Scientist: This site on the antitoxin Xre/MbcA/ParS-like toxin-binding domain-containing protein mixes greasy helical side chains with charged ones, many of them acidic. How does a nanobody cover one kind while accommodating the other?

The target is: MNALPLLAKEPALPIFTGGSISLKKLAEFMGVDRSVLAKIIQRDVRTVERDIASQSVGKRLQPLVYALKMLFELTNGDRDEIQRWLREPLIEWRGLSPLDCLTADKIDAVVNLVERIYHADSAGY

The starting nanobody is: QVQLVESGGGLVRPGGSLRLSCAASGSIDKFVFMGWYRQAPGKQRELVARIKRSGSATYADSVKGRFTISRDNAKNAVYLQMNSLKPEDTAVYYCNAINLFYTAQEYWGQGTQVTVSS

Computed backbone of the complex, before any changes:
């Protein structure tokens, strides 16, 4: 009885095809043009058009995927809210958004922010 | 702007029960966390229970097995069922909510007093 609820837990982040990152699904999930995703991964847009992330692209994307998994859990799968959050200008970043940071190769800043939210540090811990 | 209003506090004997309610003036669907904190005189505010948007809950060790948090998005409310109350549970209880935008954007109620008289 209780084993079935564990199998039916939260929906998986919808960016994978056959266990690999689908770059087209990732771009769609984030609500960004493929050229923007190409900038984030620092590859030619044709890499995104080929869709399946190579091992090296997949490794580069692991911090972003980690942050997106946390956001997906936090929002209970609300993709529109995640997309709005990615564009939210942040005062502490002088009006830069998380998406601006991603395109400027500052994925670590985005991961750190998401971790702070995920652990509810703003709730007084 | 969402406002949070706590109710259900009062005086209760040790071993008794209370149910706290936190009514929101608007939709709570977008809050990634909602929770209950308490503050006894001369002490820092401490987490009691927290519930995610998904319904998954976390409790302070001191209240596990005695307190239950629940969330009703249709009623825009969060509840704290407090059973087996002890004098140590005496505090002002505050409802809190956090949305995803601007991590410093926290919403707090004014608090409701719980007194467990032994």
């Amino acid at each position: 009885m209780n084993a079935l609820p564990l199998l039916a837990k939260e929906p998986a982040l919808p960016i994978f095809t056959g266990g690999s990152i689908s770059l087209k699904k990732l771009a769609e999930f984030m609500g960004v043009d493929r050229s923007v995703l190409a900038k984030i991964i620092q590859r030619d847009v044709r890499t995104v058009e080929r869709d399946i992330a190579s091992q090296s692209v997949g490794k580069r994307l692991q911090p972003l995927v980690y942050a997106l998994k946390m956001l997906f859990e936090l929002t209970n799968g609300d993709r529109d809210e995640i997309q709005r959050w990615l564009r939210e200008p942040l005062i502490e970043w002088r009006g830069l958004s998380p998406l601006d940071c991603l395109t400027a190769d500052k994925i670590d800043a985005v991961v750190n922010l998401v971790e702070r939210i995920y652990h509810a540090d703003s709730a007084g811990y | 702007q969402v406002q949070l209003v706590e109710s259900g506090g009062g005086l209760v004997r040790p071993g008794g029960s209370l149910r706290l309610s936190c009514a929101a003036s608007g939709s709570i669907d977008k809050f990634v966390f909602m929770g209950w904190y308490r503050q006894a005189p001369g002490k820092q505010r401490e987490l009691v229970a927290r519930i995610k948007r998904s319904g998954s809950a976390t409790y302070a060790d001191s209240v596990k097995g005695r307190f239950t948090i629940s969330r009703d998005n249709a009623k825009n409310a969060v509840y704290l069922q407090m059973n087996s109350l002890k004098p140590e549970d005496t505090a002002v209880y505050y409802c809190n909510a956090i949305n995803l935008f601007y991590t410093a954007q926290e919403y707090w109620g004014q608090g409701t007093q719980v007194t467990v008289s032994s």

Colleague: Every structure and binding verdict here is computed rather than measured. Numbering runs sequentially along each chain, with no antibody scheme. Each step changes the binder and is compared with the baseline, the best design so far.

Scientist: If we introduce L100I in CDR3, should we expect an improvement?

Colleague: No, expect a decline. Leucine nestles against target L71, E81, W85 and I117, and its backbone hydrogen-bonds to W85. The isoleucine variant has no reliable placement, so branching near the backbone may fit poorly.

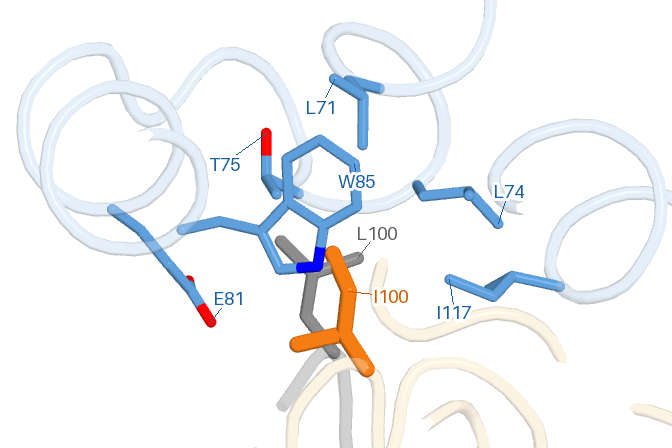
L100I, with the old side chain gray, the new one orange, and target residues including L71, W85 and I117 blue. Throughout, dashed lines are the polar contacts of just the one model drawn; the description keeps to bonds found in a majority of the models.

Scientist: Is A104G in CDR3 bad news for binding?

Colleague: No, predicted binding rises, and this becomes the baseline. Alanine has no steady contact, while glycine grazes target I117. Binder T103 also trades target I117 for L90, suggesting that glycine lets the loop settle differently.

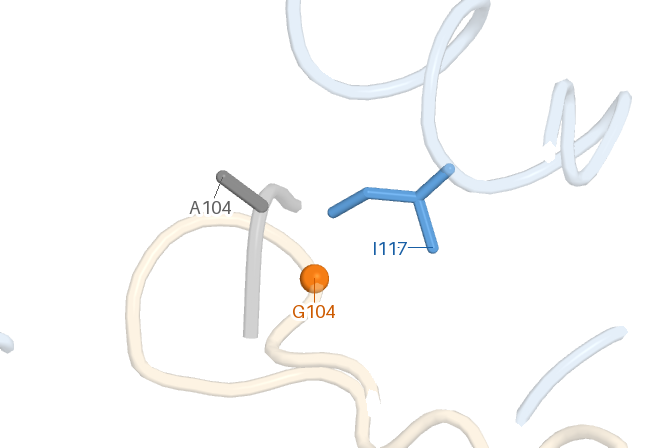
A104G near target I117, with the old binder laid onto the new pose.

Scientist: V32F in CDR1: good idea or bad?

Colleague: Bad idea; predicted binding drops sharply. Valine rests on target L74, and phenylalanine leaves the pose uncertain. The ring is probably too bulky.

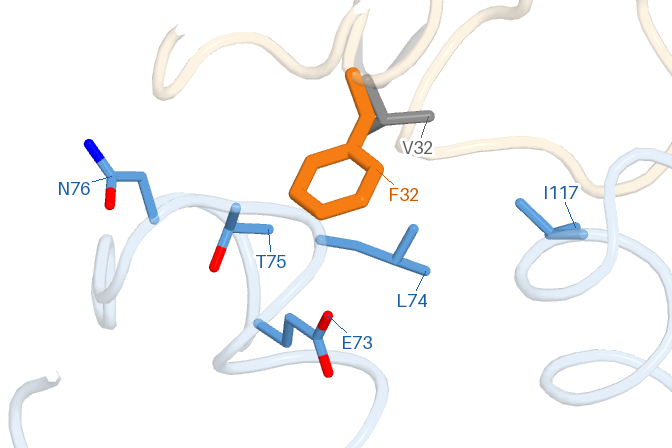
V32F laid onto the earlier pose, near target E73, L74 and I117.

Scientist: Good or bad for binding: L100V/T103A?

Colleague: Very bad, by prediction. In the baseline, L100 occupies its hydrophobic patch and T103 meets target L90, E92 and L113. Shortening both gives no dependable pose. Valine may underfill the patch, but the two effects can't be separated.

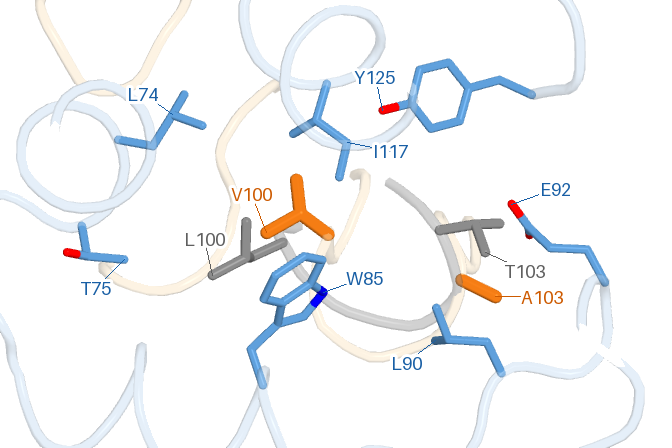
L100V/T103A with target W85, L90, E92 and I117.

Scientist: Suppose someone swaps in E106Q, in CDR3. Is that an upgrade?

Colleague: Yes, a predicted upgrade, and it carries forward. Glutamate hydrogen-bonds to target S122, which glutamine only brushes, so contacts don't explain the gain. Shedding negative charge near an acidic surface might help.

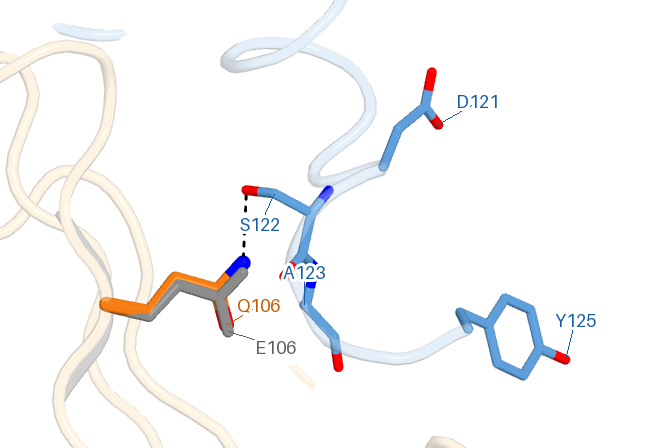
E106Q beside target D121, S122 and A123.

Scientist: How does F33P/R53N compare with the baseline?

Colleague: It probably underperforms by a wide margin. F33 in CDR1 covers target L74, Y118 and A120. R53 in CDR2 hydrogen-bonds to the target's T75 backbone and forms a salt bridge with E81. The variant can't be placed reliably, and losing either the ring or the charge could be responsible.

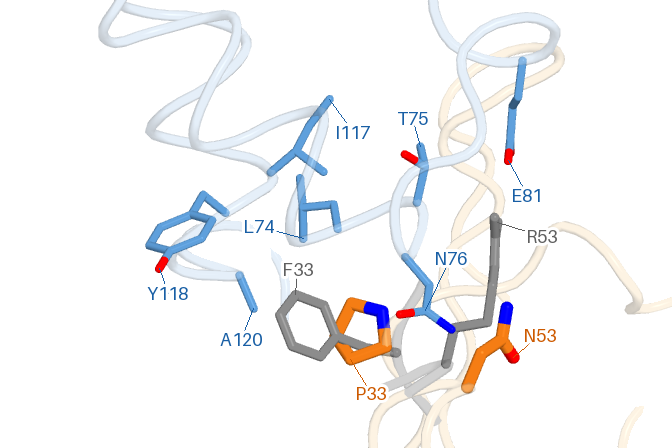
F33P/R53N laid onto the earlier pose, with target L74, T75, E81 and Y118.

Scientist: Should we expect Q106F to improve the binder?

Colleague: No, expect a steep decline. Where glutamine skims target S122, phenylalanine lies against A120, S122 and Y125. Those added contacts don't explain the loss, but they show that touching more surface needn't help.

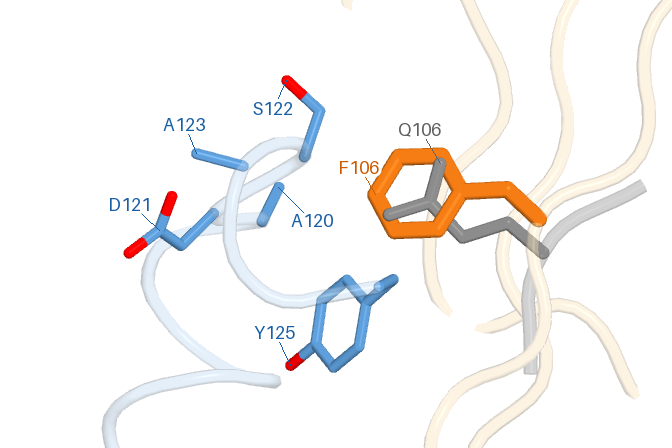
Q106F with target A120, S122 and Y125.

Scientist: Is F33L/L100K bad news?

Colleague: Yes, predicted binding suffers badly, and no trustworthy pose emerges. The binder loses its ring against target L74 and Y118, and gains a charge where leucine meets target L71 and W85. Burying lysine is usually costly, though neither change is isolated here.

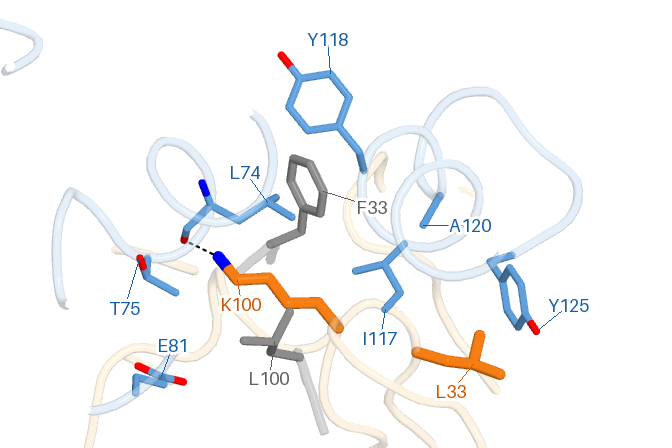
F33L/L100K with target L74, E81, I117 and Y118.

Scientist: Is Y102F in CDR3 a good idea or a bad one?

Colleague: Neither, really. Predicted binding holds steady, and the baseline stays. Tyrosine hydrogen-bonds to target E88 through its backbone, while phenylalanine hardly reaches that residue. The hydroxyl seems dispensable.

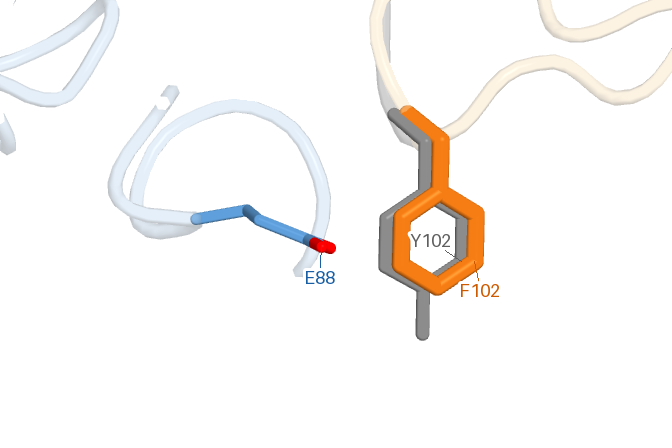
Y102F beside target E88.

Scientist: Good or bad: V32Y/Y102V?

Colleague: Bad, with a large predicted loss. The original residues meet target L74 and E88 respectively, and the variant's placement is uncertain. Given V32F, I suspect the ring at binder position 32, although Y102V could contribute.

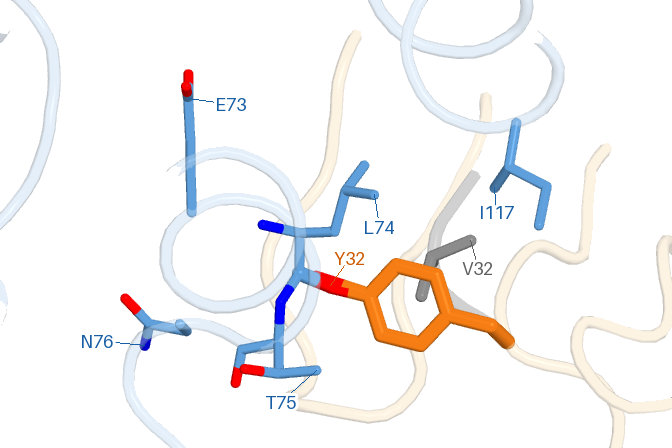
V32Y near target E73, L74 and I117.

Scientist: Would F101E in CDR3 be an upgrade?

Colleague: No, a severe predicted downgrade. Phenylalanine sits against target E81, R84, W85 and E88, and glutamate yields no convincing pose. It likely sacrifices aromatic packing while bringing negative charge close to two acids.

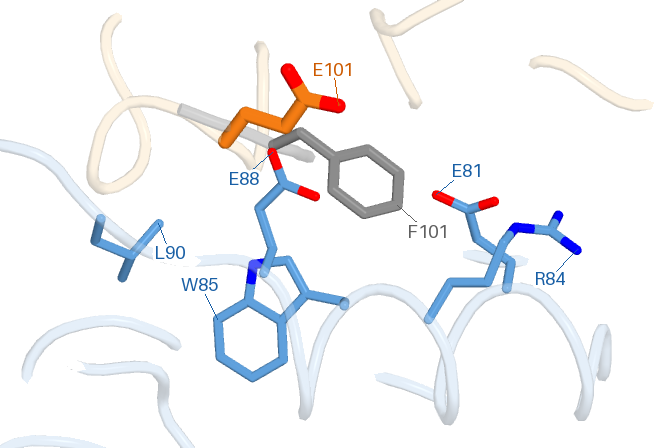
F101E among target E81, R84, W85 and E88.

Scientist: How does Y102G measure up?

Colleague: It probably matches the baseline, so tyrosine stays. Glycine keeps the backbone hydrogen bond to target E88, which suggests that the side chain contributes little.

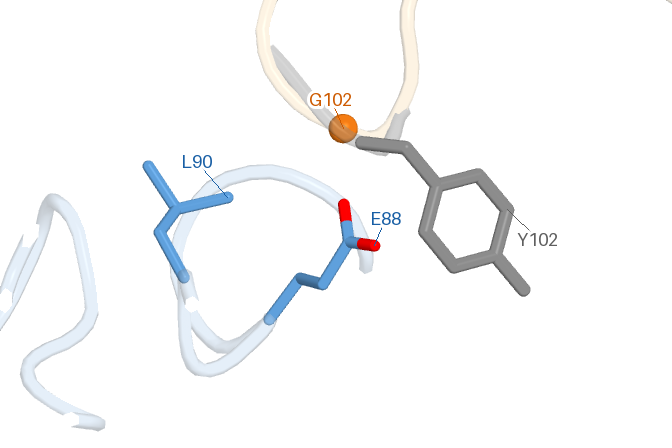
Y102G near target E88 and L90.

Scientist: If we introduce T103G, should the binder improve?

Colleague: Yes, improvement is expected, and this is the new baseline. Threonine presses on target L90, E92 and L113, whereas glycine only skims those, plus E88 and I117. Adjacent glycines may let CDR3 bend with less strain.

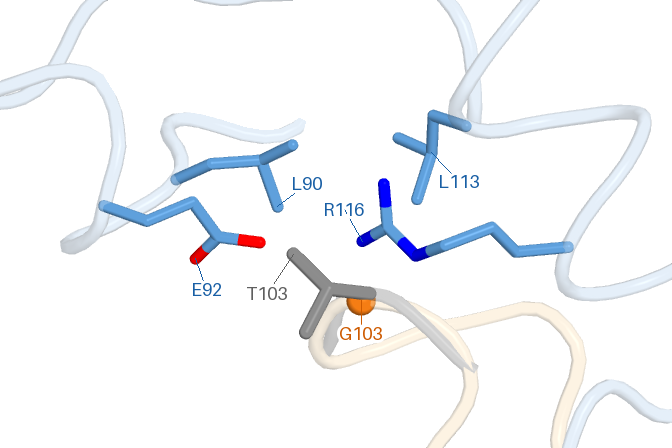
T103G with target L90, E92, L113 and R116.

Scientist: Does G104M spell trouble for binding?

Colleague: Yes, modelled binding suffers greatly. Methionine makes fuller contact with target I117 than glycine does, and binder R53 gains a salt bridge to target D78. But binder L100 loses its contact with target L71 and its hydrogen bond to W85. The extra bulk seems to unseat that leucine.

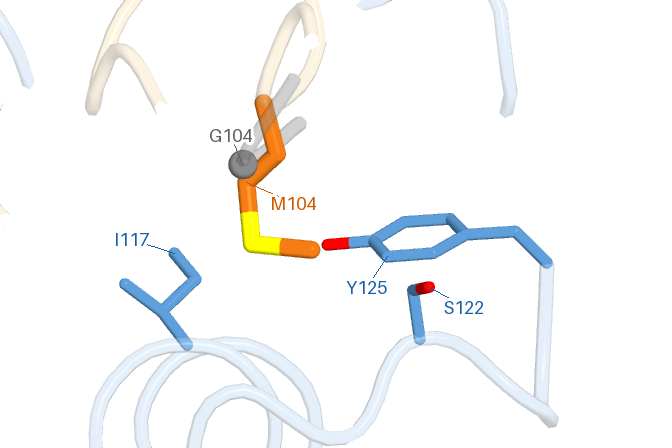
G104M with target I117, S122 and Y125.

Scientist: K52M/I98Q, in CDR2 and CDR3: good idea or bad?

Colleague: Good idea; predicted affinity rises, and both carry forward. Methionine gives up lysine's salt bridge with target E73 but lies against both E73 and L74. Glutamine contacts target I117, where isoleucine meets A120, and binder R50 gains a hydrogen bond to the target's Y118 backbone. Better hydrophobic coverage may offset the lost charge pair, but neither change can take sole credit.

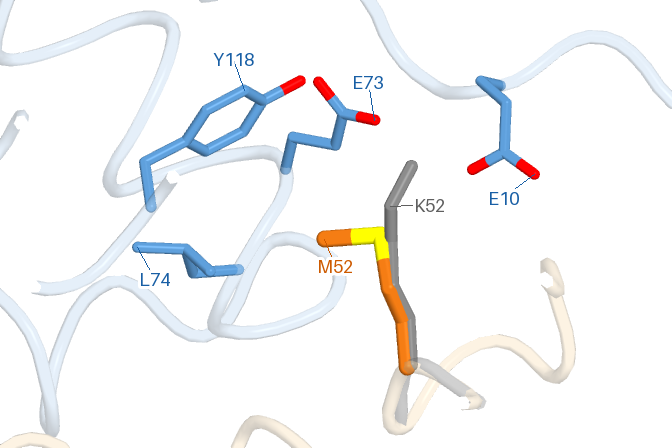
K52M with target E73, L74 and Y118.

Scientist: Good or bad for binding: V32Y/S54G?

Colleague: Bad, and the computed loss is large. Tyrosine keeps valine's contact with target L74, adds I117 and hydrogen-bonds to its backbone, while binder Q98 loses its contact there. Binder position 54 grazes target N76 either way, and binder K30 gains a salt bridge to target D78. The ring may crowd its neighbours, though S54G could share the blame.

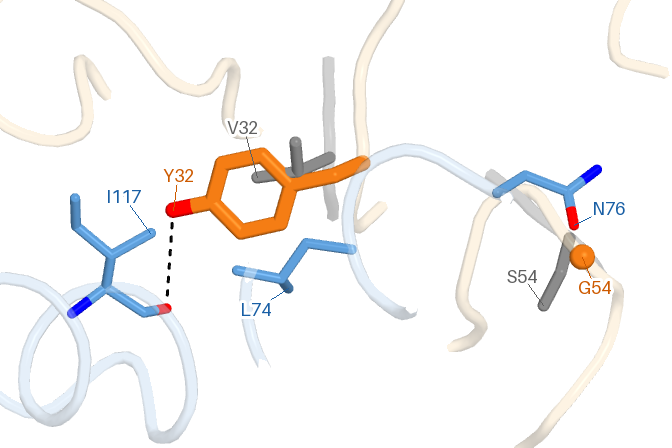
V32Y/S54G with target L74, N76 and I117.

Scientist: Suppose F33H goes in. An upgrade?

Colleague: No, the prediction is more of a wash, so phenylalanine stays. It rests on target L74 and Y118, whereas histidine meets L74 and A120 and hydrogen-bonds to the I117 and Y118 backbones. Binder R50 loses its bond to target Y118, so gains and losses may cancel.

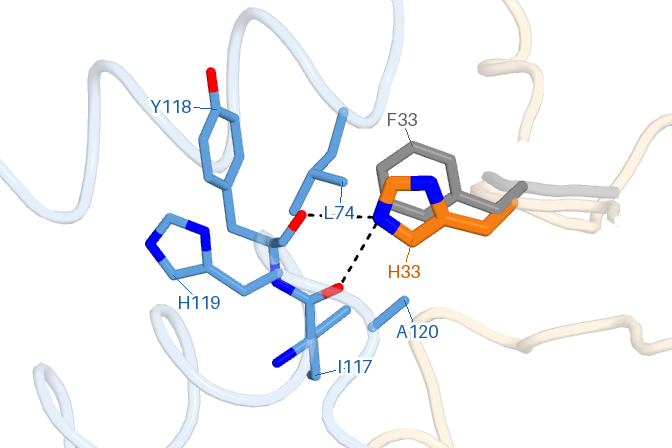
F33H with target L74, I117, Y118 and A120.

Scientist: How does S56R in CDR2 compare with the baseline?

Colleague: It probably matches it, and isn't kept. Serine has no steady contact, while arginine forms a salt bridge with target E73. Binder R50 also gains a hydrogen bond to the target's H119 backbone. The cost of stripping water from these groups may cancel the benefit.

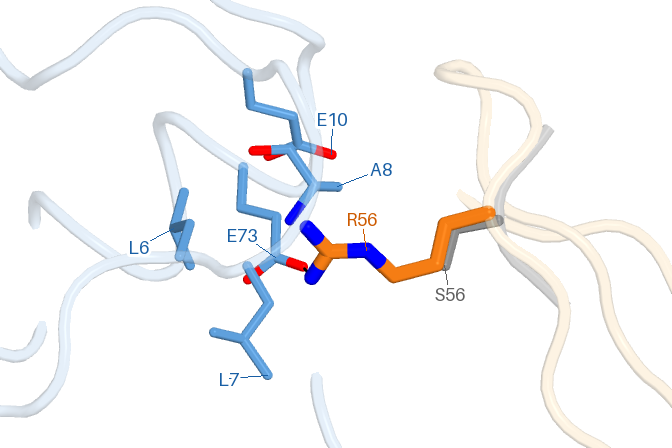
S56R near target E10 and E73.

Scientist: Which design comes out best overall?

Colleague: The one carrying K52M/I98Q/T103G/A104G/E106Q. It is predicted to bind far better than the start, with a confidently modelled interface.

Its sequence is: QVQLVESGGGLVRPGGSLRLSCAASGSIDKFVFMGWYRQAPGKQRELVARIMRSGSATYADSVKGRFTISRDNAKNAVYLQMNSLKPEDTAVYYCNAQNLFYGGQQYWGQGTQVTVSS

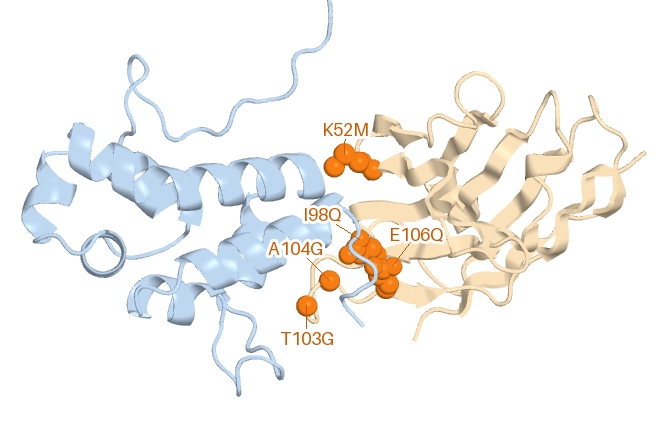
The final complex, with the target pale blue, the binder pale orange, and side chains that differ from the start as orange spheres.

Scientist: So what does this target want from a binder?

Colleague: The predictions favor a hydrophobic CDR3 anchor: leucine at 100 against target L71, W85 and I117, and phenylalanine at 101 against target R84 and W85. Beside target L74, they favor a small valine at binder position 32 and a ring, phenylalanine or histidine, at 33. Binder M52 and Q98 are favored as a pair. The best model also uses binder R50 and R53 to hydrogen-bond to the target's backbone, with R53 pairing with target E81.

Elsewhere in CDR3, the predictions prefer glycine at 103 and 104 and neutral glutamine at 106, while 102 can do without its side chain. They argue against aromatics at 32 or 106, bulk at 104, an acid at 101, and replacing L100 even with isoleucine. Added contacts alone don't ensure better predicted binding, especially when the anchor loses its own.